The starting design was a 63-residue minibinder, modelled against the outer-membrane lipoprotein LolB from Chitinilyticum. Its N-terminal loop and two helices lay across a surface made mostly of target loops.

Target sequence: MREWLALFSVLVLAACAQLPSAPPSGYALSGKLSIRDARQSQQAMFGWQASAQEDRISIDSPLGQTLAALTIRYDDDGLPLSALFEQGGEMVQAADDPEALLKDLTGLSLPLEGLRWWLRGEVSPFTPAERHEQEGTVTLRQDGWTIEARDFRPLGKRQQPYRIQANRDDLQLRIVITDAIDNPTSELPSAP

Starting binder: NLELPYDLSPRARIKVAVHMALRAARAALRAVEKAGGEGAEEIQRRLRRIIAVLEEMYEILSR

Computed backbone of the complex, before any changes:
């Protein structure tokens, strides 16, 4: 009985990370994205390596050249602390607002704070949201975006959507995931 | 109006509110810098003070 209580106590501590933390385990996604507005459309490849403390995001050309690379660090509550932007390996540029910096550099608004969650078919815990699931499609509404996530496949202990479309006004973001790795190197704490 | 998807602690709610205020203030500063015009320099100075206070609050909440 005492041995079970000790084991239960340890397991409970490890399992209590469900709110408002960043995504609990490390994972890596890669694939293709397209961004379209009323005037133009762009396509790129992307990589997104995520952990509780850090996201590493790259946007690459179809020829494999890195167009933008961004590292975002998070506090214990999963809110951004800092962002570091590298371009072509030449200059490291710090930003207090990584979405604004990316917009200045690319001309496009990417909802990075939301995408950290929406890429998993989940809503951000920090703003009002709506989530509806029907027949293999998850629909999210958050921050003025409507997101549809489809083509869910197992990834570790969770389901990962391989197709994500997000719309806000005339801006359309379409993401197709081509590779996904769950917890590739080590087990991380679920929350800070 | 949508609801928050999870219950946040009171401290986390305050921290999120400060984070959102920072985003709005930085966006306003960038818009004023781009637009320019009469009074833009004074508005920029005041926005920079607001941002500095909010950054301090965010740092306190992150301890």
């Amino acid at each position: 009985m005492r041995e079970w209580l000790a084991l239960f106590s340890v397991l409970v501590l490890a399992a209590c990370a469900q709110l408002p933390s960043a995504p609990p385990s490390g994972y890596a996604l890669s694939g293709k994205l397209s961004i379209r507005d009323a005037r133009q459309s762009q396509q790129a490849m992307f990589g997104w390596q995520a952990s509780a403390q850090e996201d590493r995001i790259s946007i690459d050309s179809p020829l494999g050249q890195t167009l933008a690379a961004l590292t975002i660090r998070y506090d214990d509550d999963g809110l951004p602390l800092s962002a570091l932007f590298e371009q072509g390996g030449e200059m490291v540029q710090a930003a207090d607002d990584p979405e604004a910096l990316l917009k200045d550099l690319t001309g496009l608004s990417l909802p990075l704070e939301g995408l950290r969650w929406w890429l998993r078919g989940e809503v951000s815990p920090f703003t009002p949201a709506e989530r509806h699931e029907q027949e293999g499609t998850v629909t999210l509404r958050q921050d003025g975006w409507t997101i549809e996530a489809r083509d869910f496949r197992p990834l570790g202990k969770r389901q990962q959507p391989y197709r994500i479309q997000a719309n806000r006004d005339d801006l359309q973001l379409r993401i197709v995931i081509t590779d996904a790795i769950d917890n590739p190197t080590s087990e991380l704490p679920s929350a800070p | 109006n949508l609801e928050l998807p999870y219950d946040l602690s009171p401290r986390a709610r305050i921290k999120v509110a400060v984070h959102m205020a920072l985003r709005a203030a930085r966006a306003a500063l960038r818009a004023v810098e781009k637009a320019g015009g009469e009074g833009a320099e004074e508005i920029q100075r005041r926005l920079r003070r607001i941002i500095a206070v909010l950054e301090e609050m965010y740092e306190i909440l992150s301890r």

The binder's loop followed the target from Val123 to Glu130. On binder helix 1, Val16 and His19 met target Leu79, while Lys15 and Arg23 formed salt bridges with acidic side chains. Helix 2 added Tyr58 beside target Leu79 and Pro80. All structures and binding changes described here were computed, and none was measured. Each variant was built on the best design so far, called the baseline.

Arg26→Tyr left predicted binding about as strong as in the starting design. The helix 1 arginine had rested against target Asp96, and the tyrosine reached both Asp96 and Asp97. The broader contact may have offset the loss of positive charge. The baseline kept its arginine.

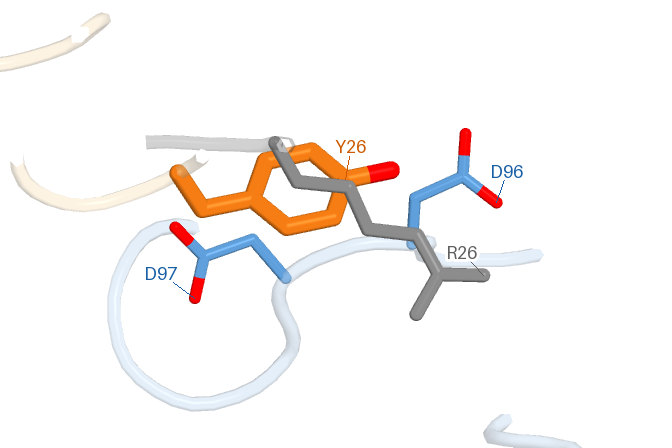
Arg26→Tyr beside target Asp96 and Asp97, with the old side chain gray, the new one orange and target residues blue. In every panel, a dashed line is a polar contact in that particular model; the description keeps to bonds found in a majority of the models.

Under Tyr6→Leu/Arg23→Leu/Tyr58→Lys, predicted affinity moved downward. Binder Tyr6 had touched target Pro125, Arg23 had paired with target Glu99 and Glu113, and Tyr58 had met target Leu79 while hydrogen-bonding to the Pro80 backbone. The variant could not be placed reliably and was dropped. Removing either ring or the salt bridges could have been responsible.

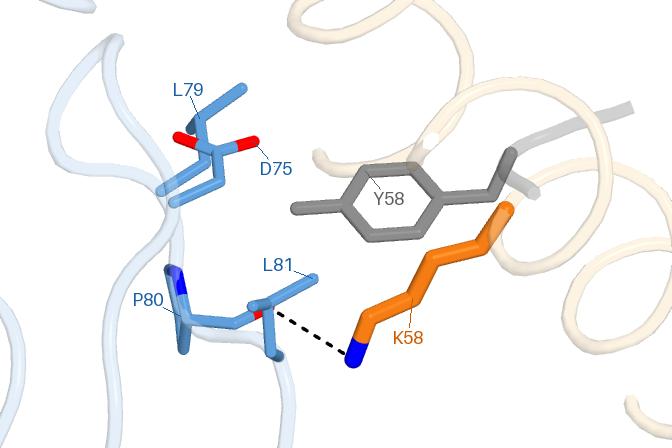
Tyr58→Lys with target Asp75, Leu79, Pro80 and Leu81.

For Tyr58→Trp, binding was expected to rise. This helix 2 position stayed against target Leu79 but gave up its hydrogen bond to Pro80. The larger indole ring may have covered the leucine well enough to outweigh that loss. Trp58 entered the baseline.

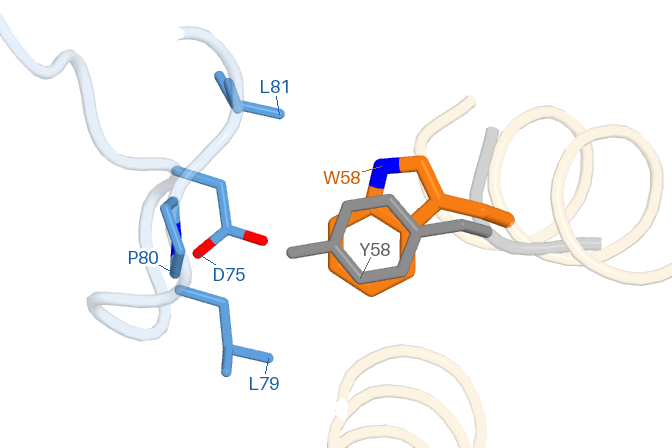
Tyr58→Trp with target Asp75, Leu79, Pro80 and Leu81.

Val16→Ile made the binder far weaker than the baseline in the prediction, and was not kept. Valine had nestled against target Leu79 and Phe126, whereas the isoleucine variant had no dependable bound arrangement. Isoleucine is only one carbon larger, so space may have been tight in this particular design, where binder Trp58 also leaned on Leu79.

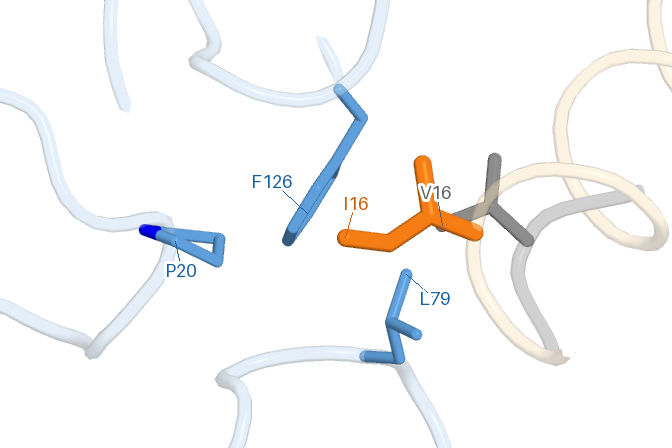
Val16→Ile with target Pro20, Leu79 and Phe126.

Under Leu2→Gly/Val16→Ile/Trp58→Tyr, computed affinity dropped sharply, and the baseline stood. Glycine removed a loop side chain that had lain along target Pro128, Ala129 and Glu130, while the other replacements altered two residues touching target Leu79. The binder's placement became uncertain. Restoring tyrosine therefore did not rescue Ile16, at least alongside Gly2.

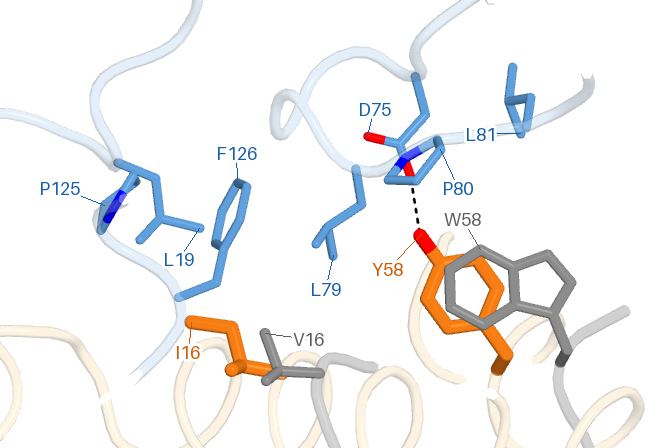
Trp58→Tyr and Val16→Ile with target residues including Leu79, Pro80 and Phe126.

For Glu3→Tyr/Arg23→Lys/Arg26→Lys, binding was expected to fall steeply. Tyr3 preserved the backbone hydrogen bond to target Ala129 and added contacts with Val123 and Arg131. However, Lys23 paired with target Glu113 and no longer Glu99, and Lys26 only grazed target Asp96. The binder shifted, gaining hydrogen bonds through Asn1 but losing the packing of Leu2. Lysine's shorter reach may have served the acidic patch poorly, though the loop replacement could also have contributed. None was retained.

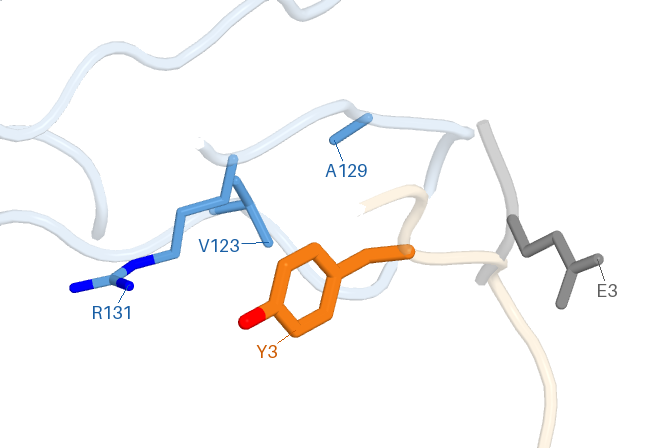
Glu3→Tyr with target Val123, Ala129 and Arg131, the old binder laid onto the new pose.

Tyr6→Arg/Ala12→Gln/Arg30→Met rendered modelled binding much weaker and was discarded. In the baseline, Tyr6 touched target Ala17, Gln18, Pro20 and Pro125, Ala12 brushed target Asp77, and Arg30 formed a salt bridge with target Asp97. No trustworthy complex emerged. Aromatic rings pack well against prolines, so losing Tyr6 was one plausible cost, and losing the salt bridge was another.

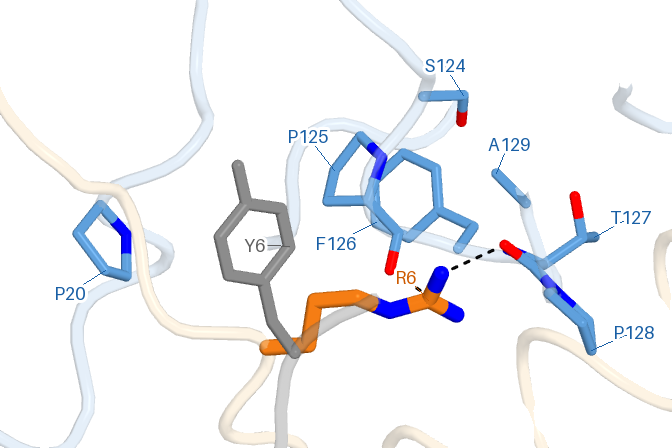
Tyr6→Arg with target Pro20 and the stretch from Ser124 to Ala129.

Under Arg30→Ala alone, predicted affinity moved far downward. Alanine could supply neither the charge that had paired with target Asp97 nor the length that had reached Ala100, and the binder had no well-defined position. This suggested that the helix 1 arginine was an important anchor, and it stayed.

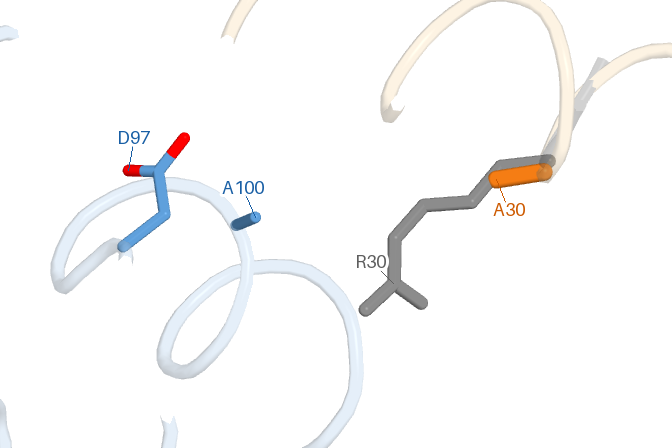
Arg30→Ala with target Asp97 and Ala100.

For Leu2→Glu/Glu3→Pro/His19→Tyr, the prediction was a large fall in binding, leaving the baseline unchanged. Without a reliable structure, each replacement remained a suspect. Glu2 put negative charge where leucine had met target Glu130. Proline, lacking a backbone NH, may have disrupted the pairing with target Ala129. Tyr19 added bulk where histidine had fitted against target Leu79 and Pro80 and hydrogen-bonded to Glu113.

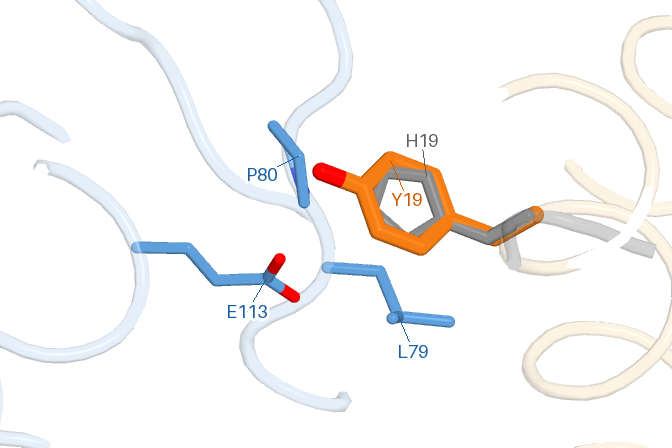
His19→Tyr with target Leu79, Pro80 and Glu113.

Lys15→Ile/Met20→Asn/Arg30→Ala left the binder far less potent in predicted binding. These helix 1 replacements removed the charge facing target Asp75 and Asp77, the methionine against Thr127 and the arginine paired with Asp97. The variant could not be positioned with confidence and was set aside. Because Arg30→Ala had been very damaging alone, the result said little about the other two.

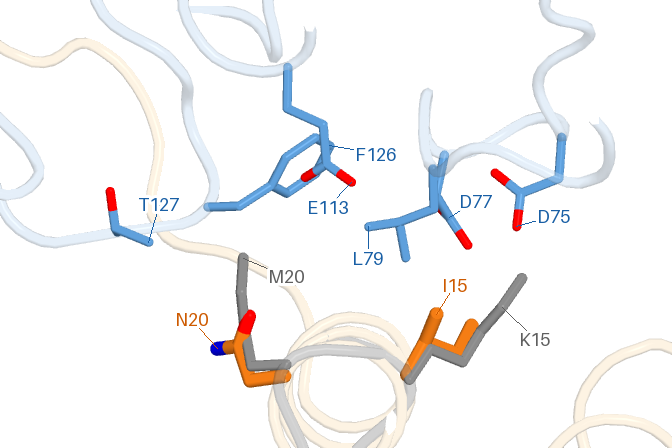
Lys15→Ile and Met20→Asn with target residues including Asp75, Asp77 and Thr127, the variant laid onto the earlier design's pose.

Under Lys15→Arg, computed affinity plunged. Lysine had bridged target Asp75 and Asp77 while lying against Leu79, and arginine yielded no convincing complex despite carrying the same charge. Its broad, flat guanidinium group may not have fitted among these neighbours. Lys15 remained.

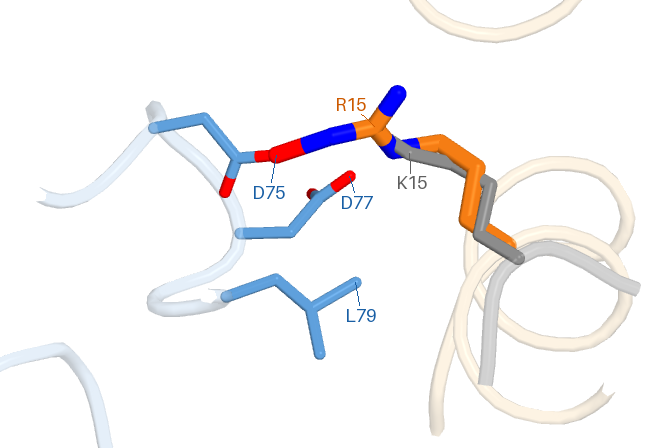
Lys15→Arg with target Asp75, Asp77 and Leu79.

For Ala12→Leu/Val16→Ile/Trp58→Tyr, binding was expected to rise, and all three entered the baseline. On helix 1, Leu12 pressed against target Asp77, which alanine had scarcely reached, and binder Arg11 gained a salt bridge to that same aspartate. Ile16 touched target Phe126 but not Leu79, while Tyr58 traded the Leu79 contact for a hydrogen bond to the Pro80 backbone. The same Ile16 and Tyr58 had fared badly with Gly2 and Ala12. Leu12 may thus have helped seat the helix in a way that suited isoleucine, although it was never tested alone.

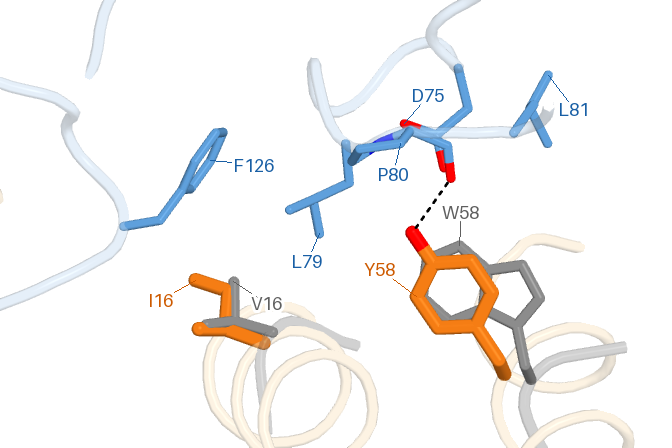
Trp58→Tyr and Val16→Ile with target Asp75, Leu79, Pro80, Leu81 and Phe126.

Leu4→Ile made predicted binding much weaker than in this new baseline, so leucine stayed. It had contacted target Thr127 and Pro128, whereas isoleucine reached only Pro128. The binder shifted, and its Leu2, Pro5 and Arg11 lost their respective contacts with target Arg141, Val123 and Asp77. Branching closer to the backbone may have unsettled the loop, with effects extending to the helix.

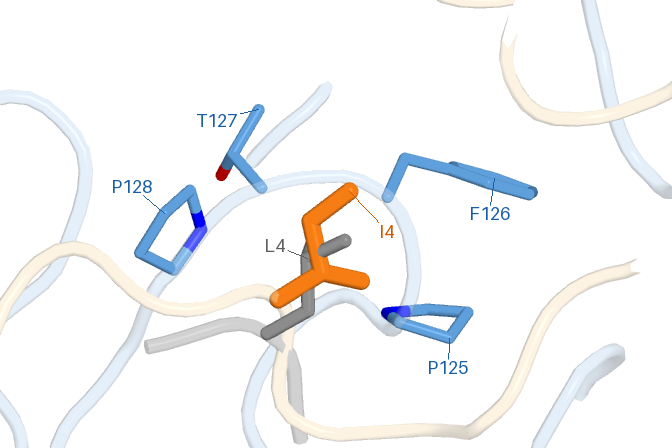
Leu4→Ile with target Pro125, Phe126, Thr127 and Pro128.

Under Leu2→Gly/Ile14→Ala/Ala17→Pro, modelled affinity moved upward, and the variant became the baseline. Leu2 had touched target Pro128 through Glu130 and Arg141, but glycine merely skimmed Pro128. Helix 1 positions 14 and 17 had no consistent target contact before or after. Elsewhere, binder Pro5 gained target Ala129, and binder Tyr6 gained target Val123. His19 moved its hydrogen bond from target Glu113 to the Pro80 backbone, and Arg23 lost its bridge to target Glu99 and its packing against Glu113. A more flexible terminus or a proline-induced bend might have reseated the binder, but these contacts did not clearly explain the gain.

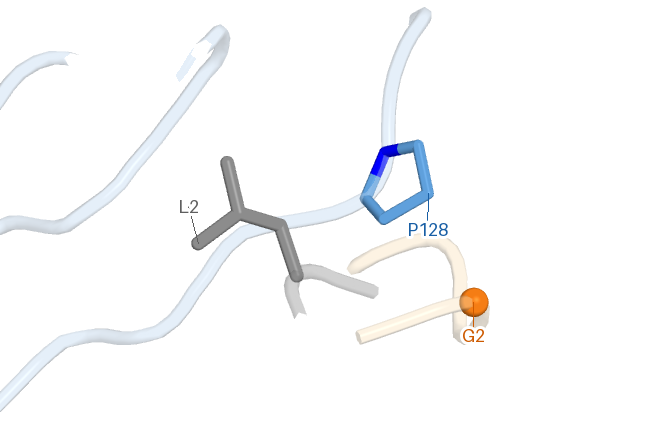
Leu2→Gly with target Pro128, the old binder laid onto the new pose.

For Ile16→Val, binding was expected to fall, and isoleucine was retained. Valine kept target Phe126 and regained Leu79, yet binder Tyr6 lost target Val123. The earlier preference for valine had reversed, suggesting that the better size here depended on the surrounding residues.

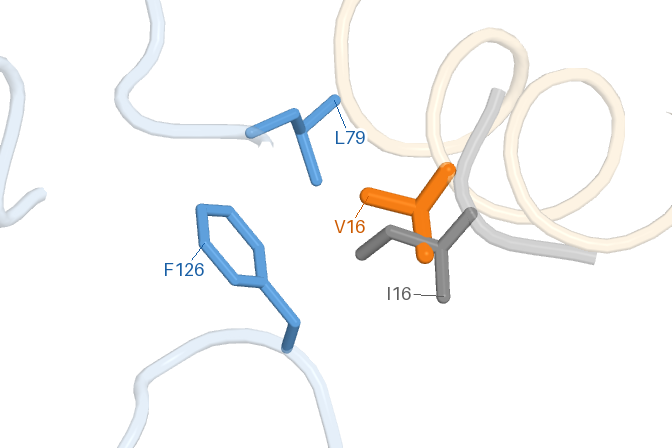
Ile16→Val with target Leu79 and Phe126.

The best design overall carried Leu2→Gly/Ala12→Leu/Ile14→Ala/Val16→Ile/Ala17→Pro, with position 58 back at tyrosine. Its interface was confidently modelled, and its predicted binding was far better than at the start.

Final binder: NGELPYDLSPRLRAKIPVHMALRAARAALRAVEKAGGEGAEEIQRRLRRIIAVLEEMYEILSR

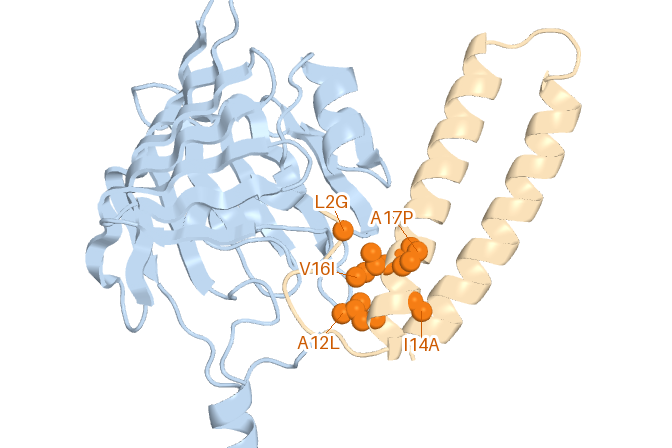
The final complex, with the target pale blue, the binder pale orange and side chains that differ from the start as orange spheres.

Against this target, the predictions favored a positively charged helix face along the acidic residues. In the final design, binder Arg11 paired with target Asp77, Lys15 with Asp75 and Asp77, Arg23 with Asp97 and Glu113, and both Arg26 and Arg30 with Asp96. The evidence was clearest for lysine at 15 and arginine at 30, while position 26 tolerated tyrosine. Alongside these charges, the favored combination placed binder Leu12 against target Asp77, Ile16 against Phe126 and His19 against Leu79 and Pro80. Position 58 suited an aromatic ring, its tyrosine finally touching target Leu81 and hydrogen-bonding to Asp75.

In the binder's loop, the predictions favored a backbone hydrogen bond from position 3 to target Ala129, with Leu4, Pro5 and Tyr6 packed along the target's proline-containing loop. They argued against removing Arg30, and against even the conservative replacements Lys15→Arg and Leu4→Ile. Positions 16 and 58 were best judged together with their neighbours, since a side chain favored in one design was not always favored in the next.